Antibody Fv design against a bacterial RNA-binding S4 domain-containing protein

The target is a bacterial RNA-binding S4 domain-containing protein, or possibly one domain of it: MRLDQFLQKTGIVKRRSLAKEICDRGQVEIGGRSAKAAHEVSPKDILKVKFHDRRCTYTVLGIPQGNVKKEDRVKYAQLTSEERFHEE

The starting Fv, with its heavy chain (HC) and light chain (LC) each numbered sequentially, is: VH: DVQLVESGGGLVQPGGSRKLSCAASGFSFSSYIMHWVRQAPEMGLEWVAYIGLGPGSAYYGDTVKGRFTISRDNPKNTLFLQMTSLRSEDTAMYYCARAGYDGGIPIFALQYWGQGTSVTVSS VL: NIMLTQSPSSLAVSAGERVTMSCKSTQSLLQSDDNYNYLAWYQQKPGQSPKLLIYWASTRASGVPDRFTGSGSGTDFTLTINSVQPEDLAVYYCHQSLKLDTFGGGTKLEIK

Co-folded model of the target and the binder:
Amino acid sequence: MRLDQFLQKTGIVKRRSLAKEICDRGQVEIGGRSAKAAHEVSPKDILKVKFHDRRCTYTVLGIPQGNVKKEDRVKYAQLTSEERFHEE
Amino acid sequence: DVQLVESGGGLVQPGGSRKLSCAASGFSFSSYIMHWVRQAPEMGLEWVAYIGLGPGSAYYGDTVKGRFTISRDNPKNTLFLQMTSLRSEDTAMYYCARAGYDGGIPIFALQYWGQGTSVTVSS
Amino acid sequence: NIMLTQSPSSLAVSAGERVTMSCKSTQSLLQSDDNYNYLAWYQQKPGQSPKLLIYWASTRASGVPDRFTGSGSGTDFTLTINSVQPEDLAVYYCHQSLKLDTFGGGTKLEIK
């Protein structure tokens, strides 16, 4: 599954187009490097996602095979760390 | 207390099928990655499969892929292993195991184990 | 697939001695994003199920005695028992969980 699709299906990002945009801006890191929107996500990957007010770390628990119900979103990506920006 | 109890083992002929069960209690079953691990007589541990939390999150070792299916029934707190096309090398003790957490972070190690159920594939 | 090689395959020591055993991986087990090595150690006593001793290469699981120490990083890992007790008679397995799961072949510890 593409990274932009994964981010949207798991609800980390509201829209697929926004997910692609933040990947293109280098706001998503995997393996210490910016990840492209087309990157194939694997189980046990760690995603570091930068939002405007915080940086969130997610552990990939599994890859969805289709549509994801809202209640099932946490079953595929677990928030393991959150660092809020205070300055800079 | 966390408990995992395997059942459904026994004697089966080559080419046969068998479904193992693991009854879980003492934890929120639907919140944990579950594994099957086997051990042939006088041999080491071999990872068989794990199942994640969401649909389609099943993964298998190369020696069982295409023949075994891991599944879970969360309302019944039960893990399953459907085995088909059984071979003599599938003879083993089959363990159910639960993945662990440290401070809410997945450690991907097997924190709790059942007692095992024995499967013997013999003509 | 990541392969794990344990050595020695067996050893025998007297109670009170220090024991070391090795687990070597064909690929690095270090997850660069969280800086953990996804390597665990299990103890299996005769007739019993395996028991988790160490995860993340060096973190003792709850209830595991201080004499058990895990060390190493990347591809080379060691389990040390600082003063072997009679109840430590077991086979010890390493396990990687970075890419699916793999067990080593085990090290059998006997007490003279």

All structures and outcomes here are computed by a structural model, so they are plausible predictions that no measurement has verified.

The first design swaps LC Ser97 to Gly in CDR-L3 and is predicted to boost binding. Both residues hydrogen-bond to target Lys44 through the backbone, while a neighbouring backbone bond to that lysine passes from LC Leu100 to LC Lys99. Glycine's flexibility may let the loop settle more comfortably around the lysine. This becomes the parent sequence, the best so far and the base for further swaps.

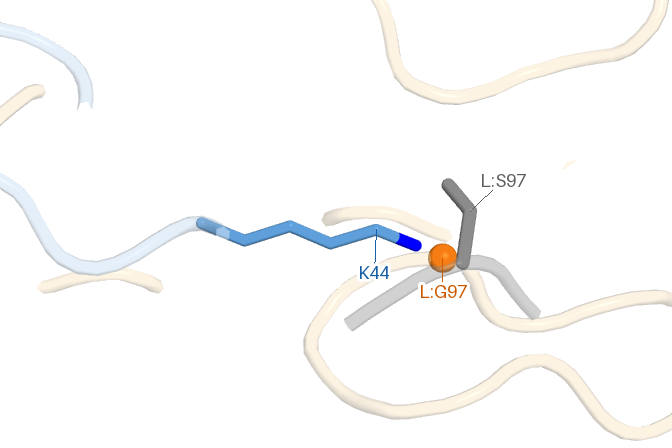
LC Ser97 to Gly beside target Lys44, with the old side chain in gray, the new residue in orange and the target in blue. Only one of the repeated predictions is pictured each time, with dashes for its possible hydrogen bonds; a bond that most other predictions lack is treated as absent in the text.

Swapping LC Asp101 to Pro, also in CDR-L3, is predicted to weaken binding severely. Aspartate forms a salt bridge with target Lys44, whereas uncharged proline only grazes it. HC Tyr59 also loses a hydrogen bond to the backbone of target Ile63, and LC Asp33 stops packing against target Gly31. Lost charge pairing and proline's rigidity may both contribute, and the aspartate stays.

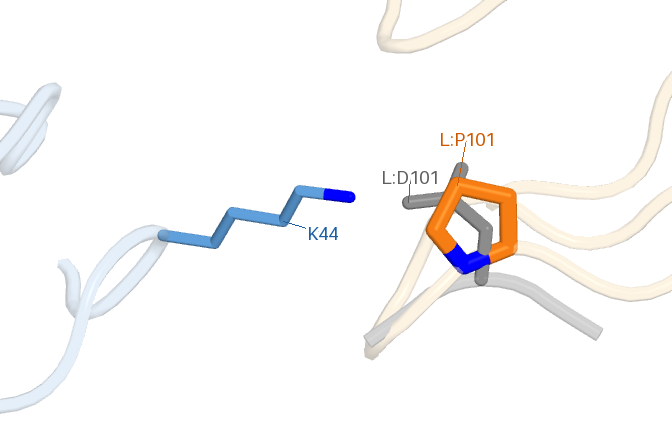
LC Asp101 to Pro, shown with target Lys44.

In CDR-H2, HC Leu53 to Gln is predicted to impair binding. Either side chain rests against target Lys75, and HC Pro55 even gains packing against target Tyr76, so the contacts do not explain the drop. Leucine, which is retained, may better suit the hydrocarbon stem of the lysine than a polar amide does.

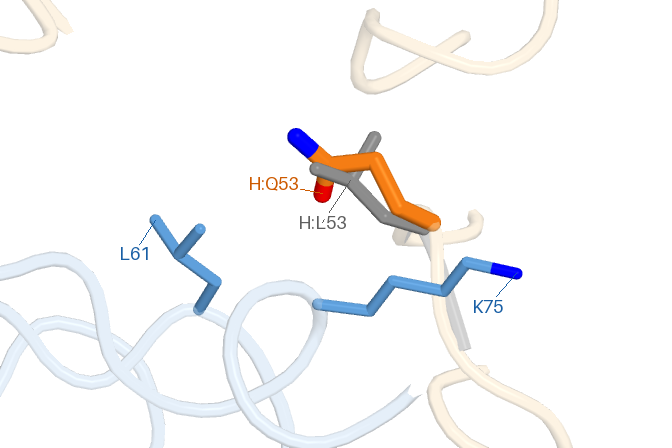
HC Leu53 to Gln, with target Leu61 and Lys75.

The design with LC Gly97 to Arg is far inferior by the score. The parent sequence has a backbone hydrogen bond from here to target Lys44, but the variant cannot be placed reliably on the target, so its contacts are unknown. A bulky cation beside that lysine could cause both crowding and repulsion. Glycine remains.

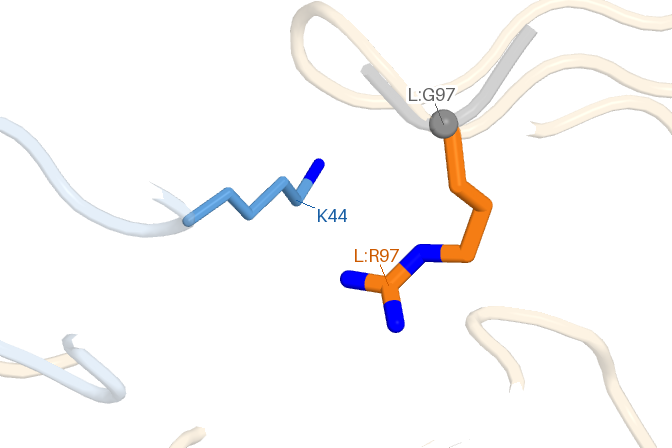
LC Gly97 to Arg, drawn with target Lys44.

HC Leu53 to Thr is predicted to diminish binding. Threonine keeps the packing against target Lys75 and adds a hydrogen bond to its backbone, while HC Pro55 gains contact with target Asp72 and Tyr76. In CDR-L3, the backbone bond to target Lys44 reverts from LC Lys99 to LC Leu100. The added contacts perhaps fail to repay the loss of leucine's larger nonpolar surface, and the swap is dropped.

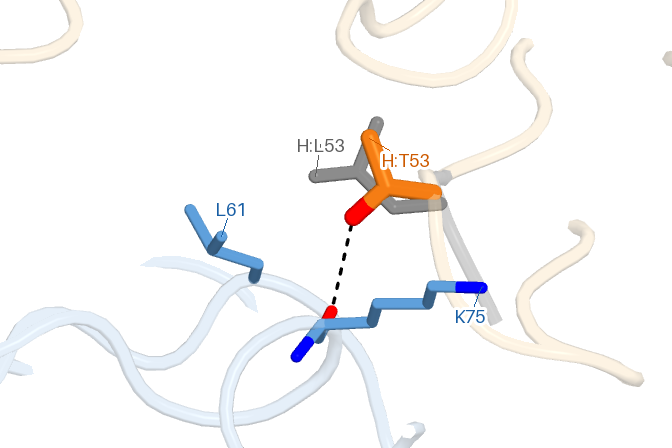
HC Leu53 to Thr near target Leu61 and Lys75.

In CDR-H3, HC Tyr101 to Glu is predicted to be deleterious. Tyrosine only brushes target Gln78, and glutamate finds no lasting partner. However, the binding pose shifts and LC Lys99 loses its backbone bond to target Lys44. This suggests that the ring supports the loop's shape or that the new charge is poorly accommodated. Tyrosine is kept.

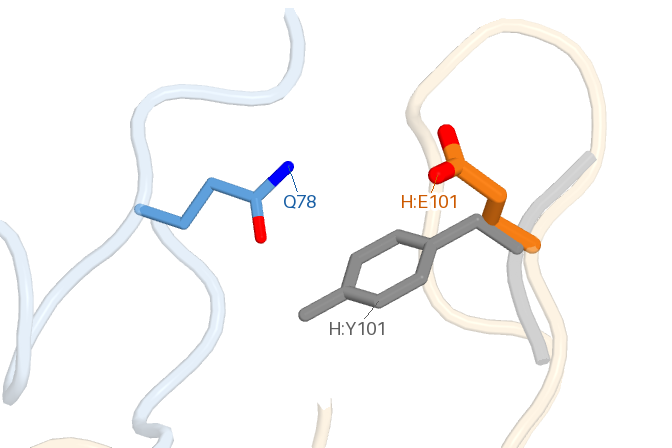
HC Tyr101 to Glu, shown with target Gln78.

HC Ser57 to Val, in CDR-H2, is predicted to strengthen binding. Serine makes only glancing contact with target Gly62, Ile63 and Tyr76. Valine packs against target Gly62 and Tyr76, and HC Pro55 now leans on that tyrosine too. A branched nonpolar side chain probably fills the space beside the aromatic residue better than a small hydroxyl. The swap joins the parent sequence.

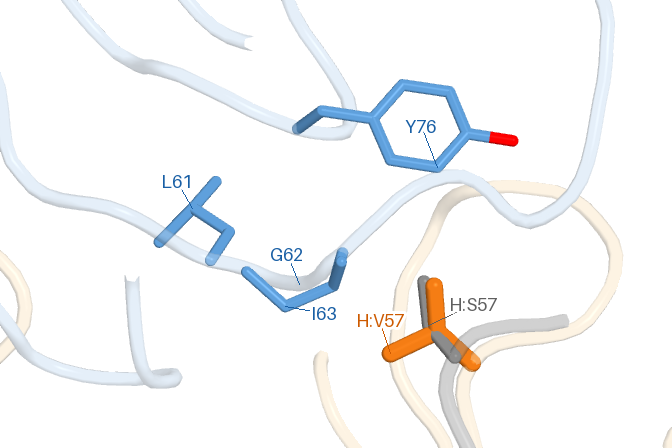
HC Ser57 to Val among target Leu61, Gly62, Ile63 and Tyr76.

Changing LC Asp33 to Thr in CDR-L1 is predicted to improve binding. Both residues pack against target Ile46 and Lys48 and hydrogen-bond to the backbone of target Gly31. Aspartate's bond to the target Gly32 backbone disappears, as does the bond from its own backbone to target Lys48. The contacts alone do not explain the gain, though neutral threonine may be cheaper to bury beside an isoleucine than a carboxylate. Threonine is carried forward.

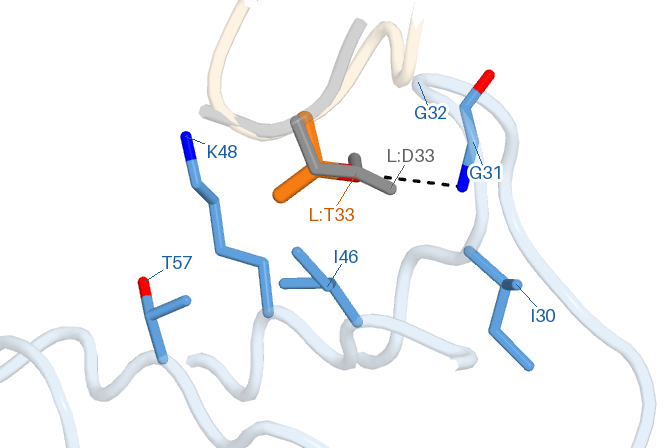
LC Asp33 to Thr, with target residues including Gly31, Gly32, Ile46 and Lys48.

In the same loop, LC Gln31 to Ser is predicted to weaken binding. Glutamine lies against target Ile46, but serine hardly reaches it, and LC Asp34 loses its packing there as well. Serine seems too short to keep this hydrophobic spot covered, so the parent sequence stands.

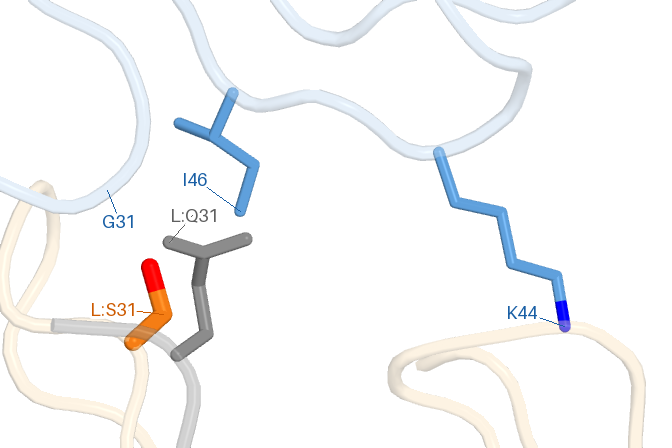
LC Gln31 to Ser, with target Gly31, Lys44 and Ile46.

LC Asp34 to Asn, also in CDR-L1, is predicted to be neutral. Packing against target Ile46 fades to a light touch, which suggests that neither this contact nor the negative charge matters much alone. The swap is not adopted.

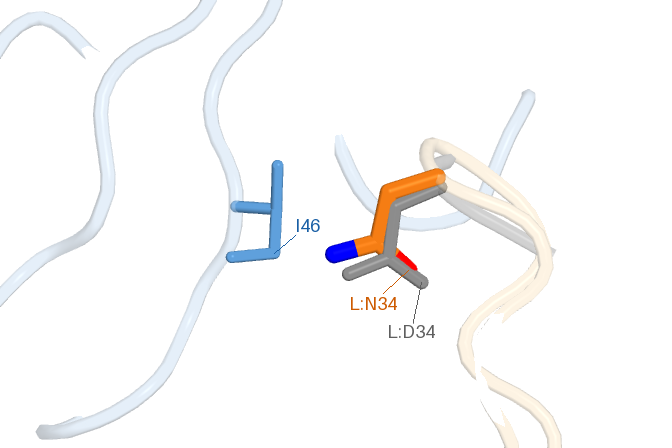
LC Asp34 to Asn beside target Ile46.

With LC Ser32 to Leu in CDR-L1, predicted binding is essentially unchanged. Serine sits against target Gly31, whereas leucine only skims target Gly31 and Gly32, and LC Thr33 gains a hydrogen bond to the target Gly32 backbone. These changes may offset each other, and the glycines appear to offer leucine no pocket. Serine stays.

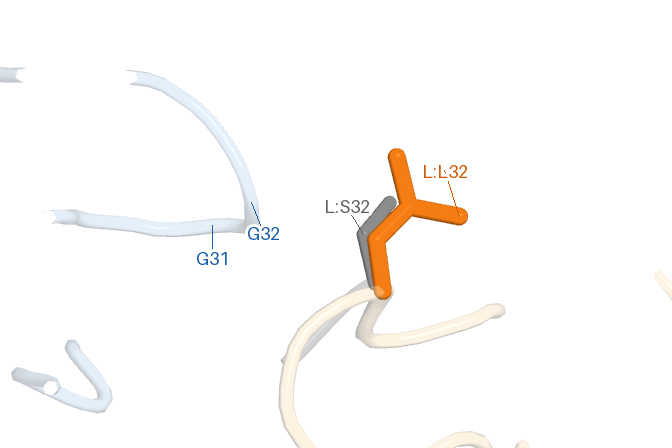
LC Ser32 to Leu near target Gly31 and Gly32.

The design with LC Gln31 to Asp is about level with the parent sequence by the score. Aspartate preserves the packing against target Ile46, while HC Pro106 gains contact with target Thr59 and LC Thr33 bonds to the target Gly32 backbone. Set beside the serine result, this suggests that reaching the isoleucine matters more here than charge. Glutamine is retained.

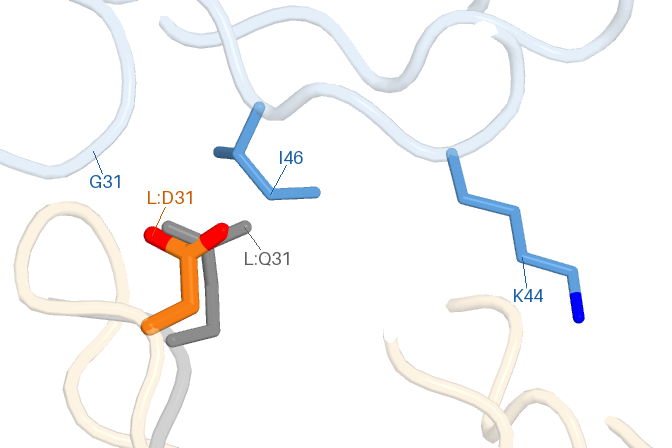
LC Gln31 to Asp, with target Gly31, Lys44 and Ile46.

In CDR-H1, HC Ser31 to Asn is predicted to leave binding much as it is. Neither residue makes consistent contact with the target, which probably explains the indifference. The parent sequence keeps its serine.

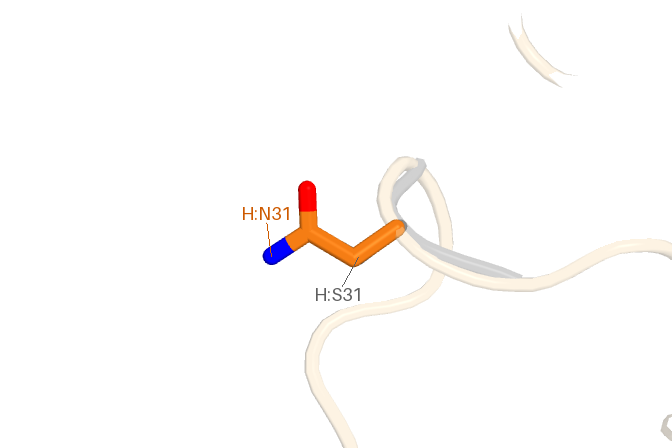
HC Ser31 to Asn, with no target residue near enough to draw.

Swapping HC Tyr50 to Gly in CDR-H2 is predicted to diminish binding. Tyrosine packs against target Lys44, and glycine gives up that contact. The backbone bond to the lysine also moves from LC Lys99 to LC Leu100. The ring likely forms one wall of the site holding this lysine, and it stays in place.

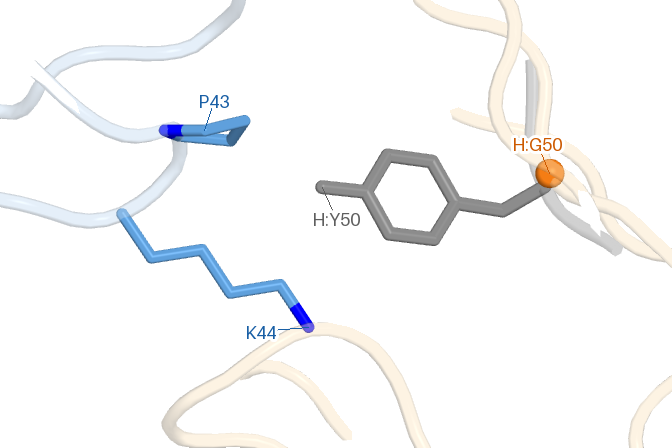
HC Tyr50 to Gly beside target Pro43 and Lys44.

HC Leu53 to Gly is predicted to be strongly deleterious. Contact with target Lys75 vanishes, and LC Asp34 also stops packing against target Ile46. Glutamine and threonine both keep the lysine contact and cost less, so this position seems to need a side chain for packing, preferably a nonpolar one. Leucine remains.

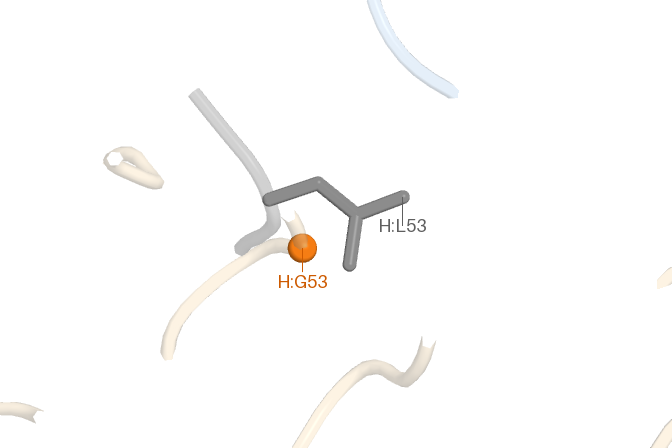
HC Leu53 to Gly, with the old binder overlaid on the new pose and no target residue close enough to draw.

In CDR-L3, LC Leu98 to Ile is predicted to be neutral. Both isomers make only marginal contact with target Lys44, so moving the branch point probably changes little at the interface. The swap is left out.

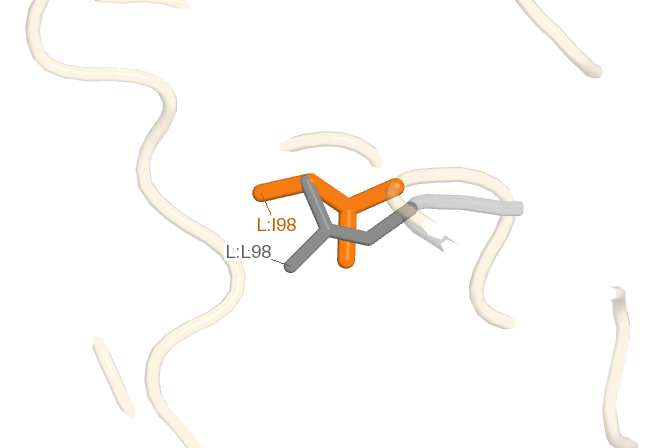
LC Leu98 to Ile, with no target residue within drawing distance.

The best design overall combines HC Ser57 to Val, LC Asp33 to Thr and LC Ser97 to Gly. It is far superior to the starting Fv by the score, and its interface is predicted with confidence.

Its sequence is: VH: DVQLVESGGGLVQPGGSRKLSCAASGFSFSSYIMHWVRQAPEMGLEWVAYIGLGPGVAYYGDTVKGRFTISRDNPKNTLFLQMTSLRSEDTAMYYCARAGYDGGIPIFALQYWGQGTSVTVSS VL: NIMLTQSPSSLAVSAGERVTMSCKSTQSLLQSTDNYNYLAWYQQKPGQSPKLLIYWASTRASGVPDRFTGSGSGTDFTLTINSVQPEDLAVYYCHQGLKLDTFGGGTKLEIK

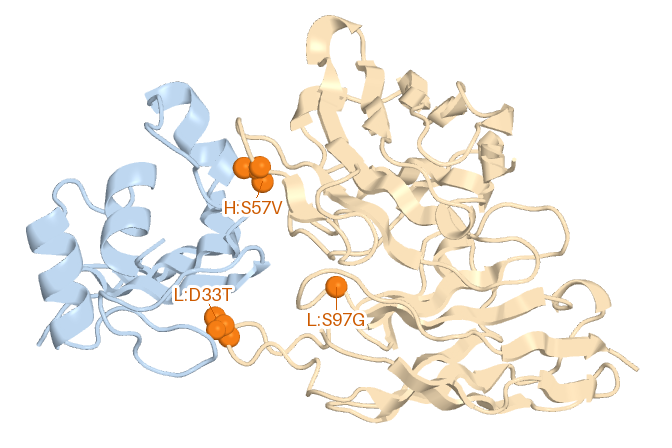
The whole final complex, with the target in pale blue, the binder in pale orange and the side chains that differ from the start as orange spheres.

The predictions favor a binder that surrounds target Lys44. That calls for an acidic LC Asp101 for the salt bridge, an aromatic HC Tyr50 for packing, and a small, flexible LC Gly97 in a loop that offers backbone hydrogen bonds. HC Phe108 also packs against this lysine, while HC Tyr59 meets target Pro43 and Ile63, and HC Gly104 and Pro106 meet target Gln78, although no swap tests these four positions.

Around target Lys75 and Tyr76, the predictions favor nonpolar packing from HC Leu53 and Val57, with HC Pro55 between them. Near target Ile46, they prefer threonine to aspartate at LC position 33, and a side chain that reaches the isoleucine, such as glutamine or aspartate, at LC position 31. HC Ser31 and LC Ser32, Asp34 and Leu98 each tolerate the one replacement tried.

The changes to avoid, by these predictions, are proline at LC position 101, arginine at LC position 97, polar replacements for HC Leu53, and trimming HC Tyr50, HC Leu53 or LC Gln31 until their packing is lost. Glutamate in place of HC Tyr101 is disfavored too, even though that tyrosine scarcely meets the target.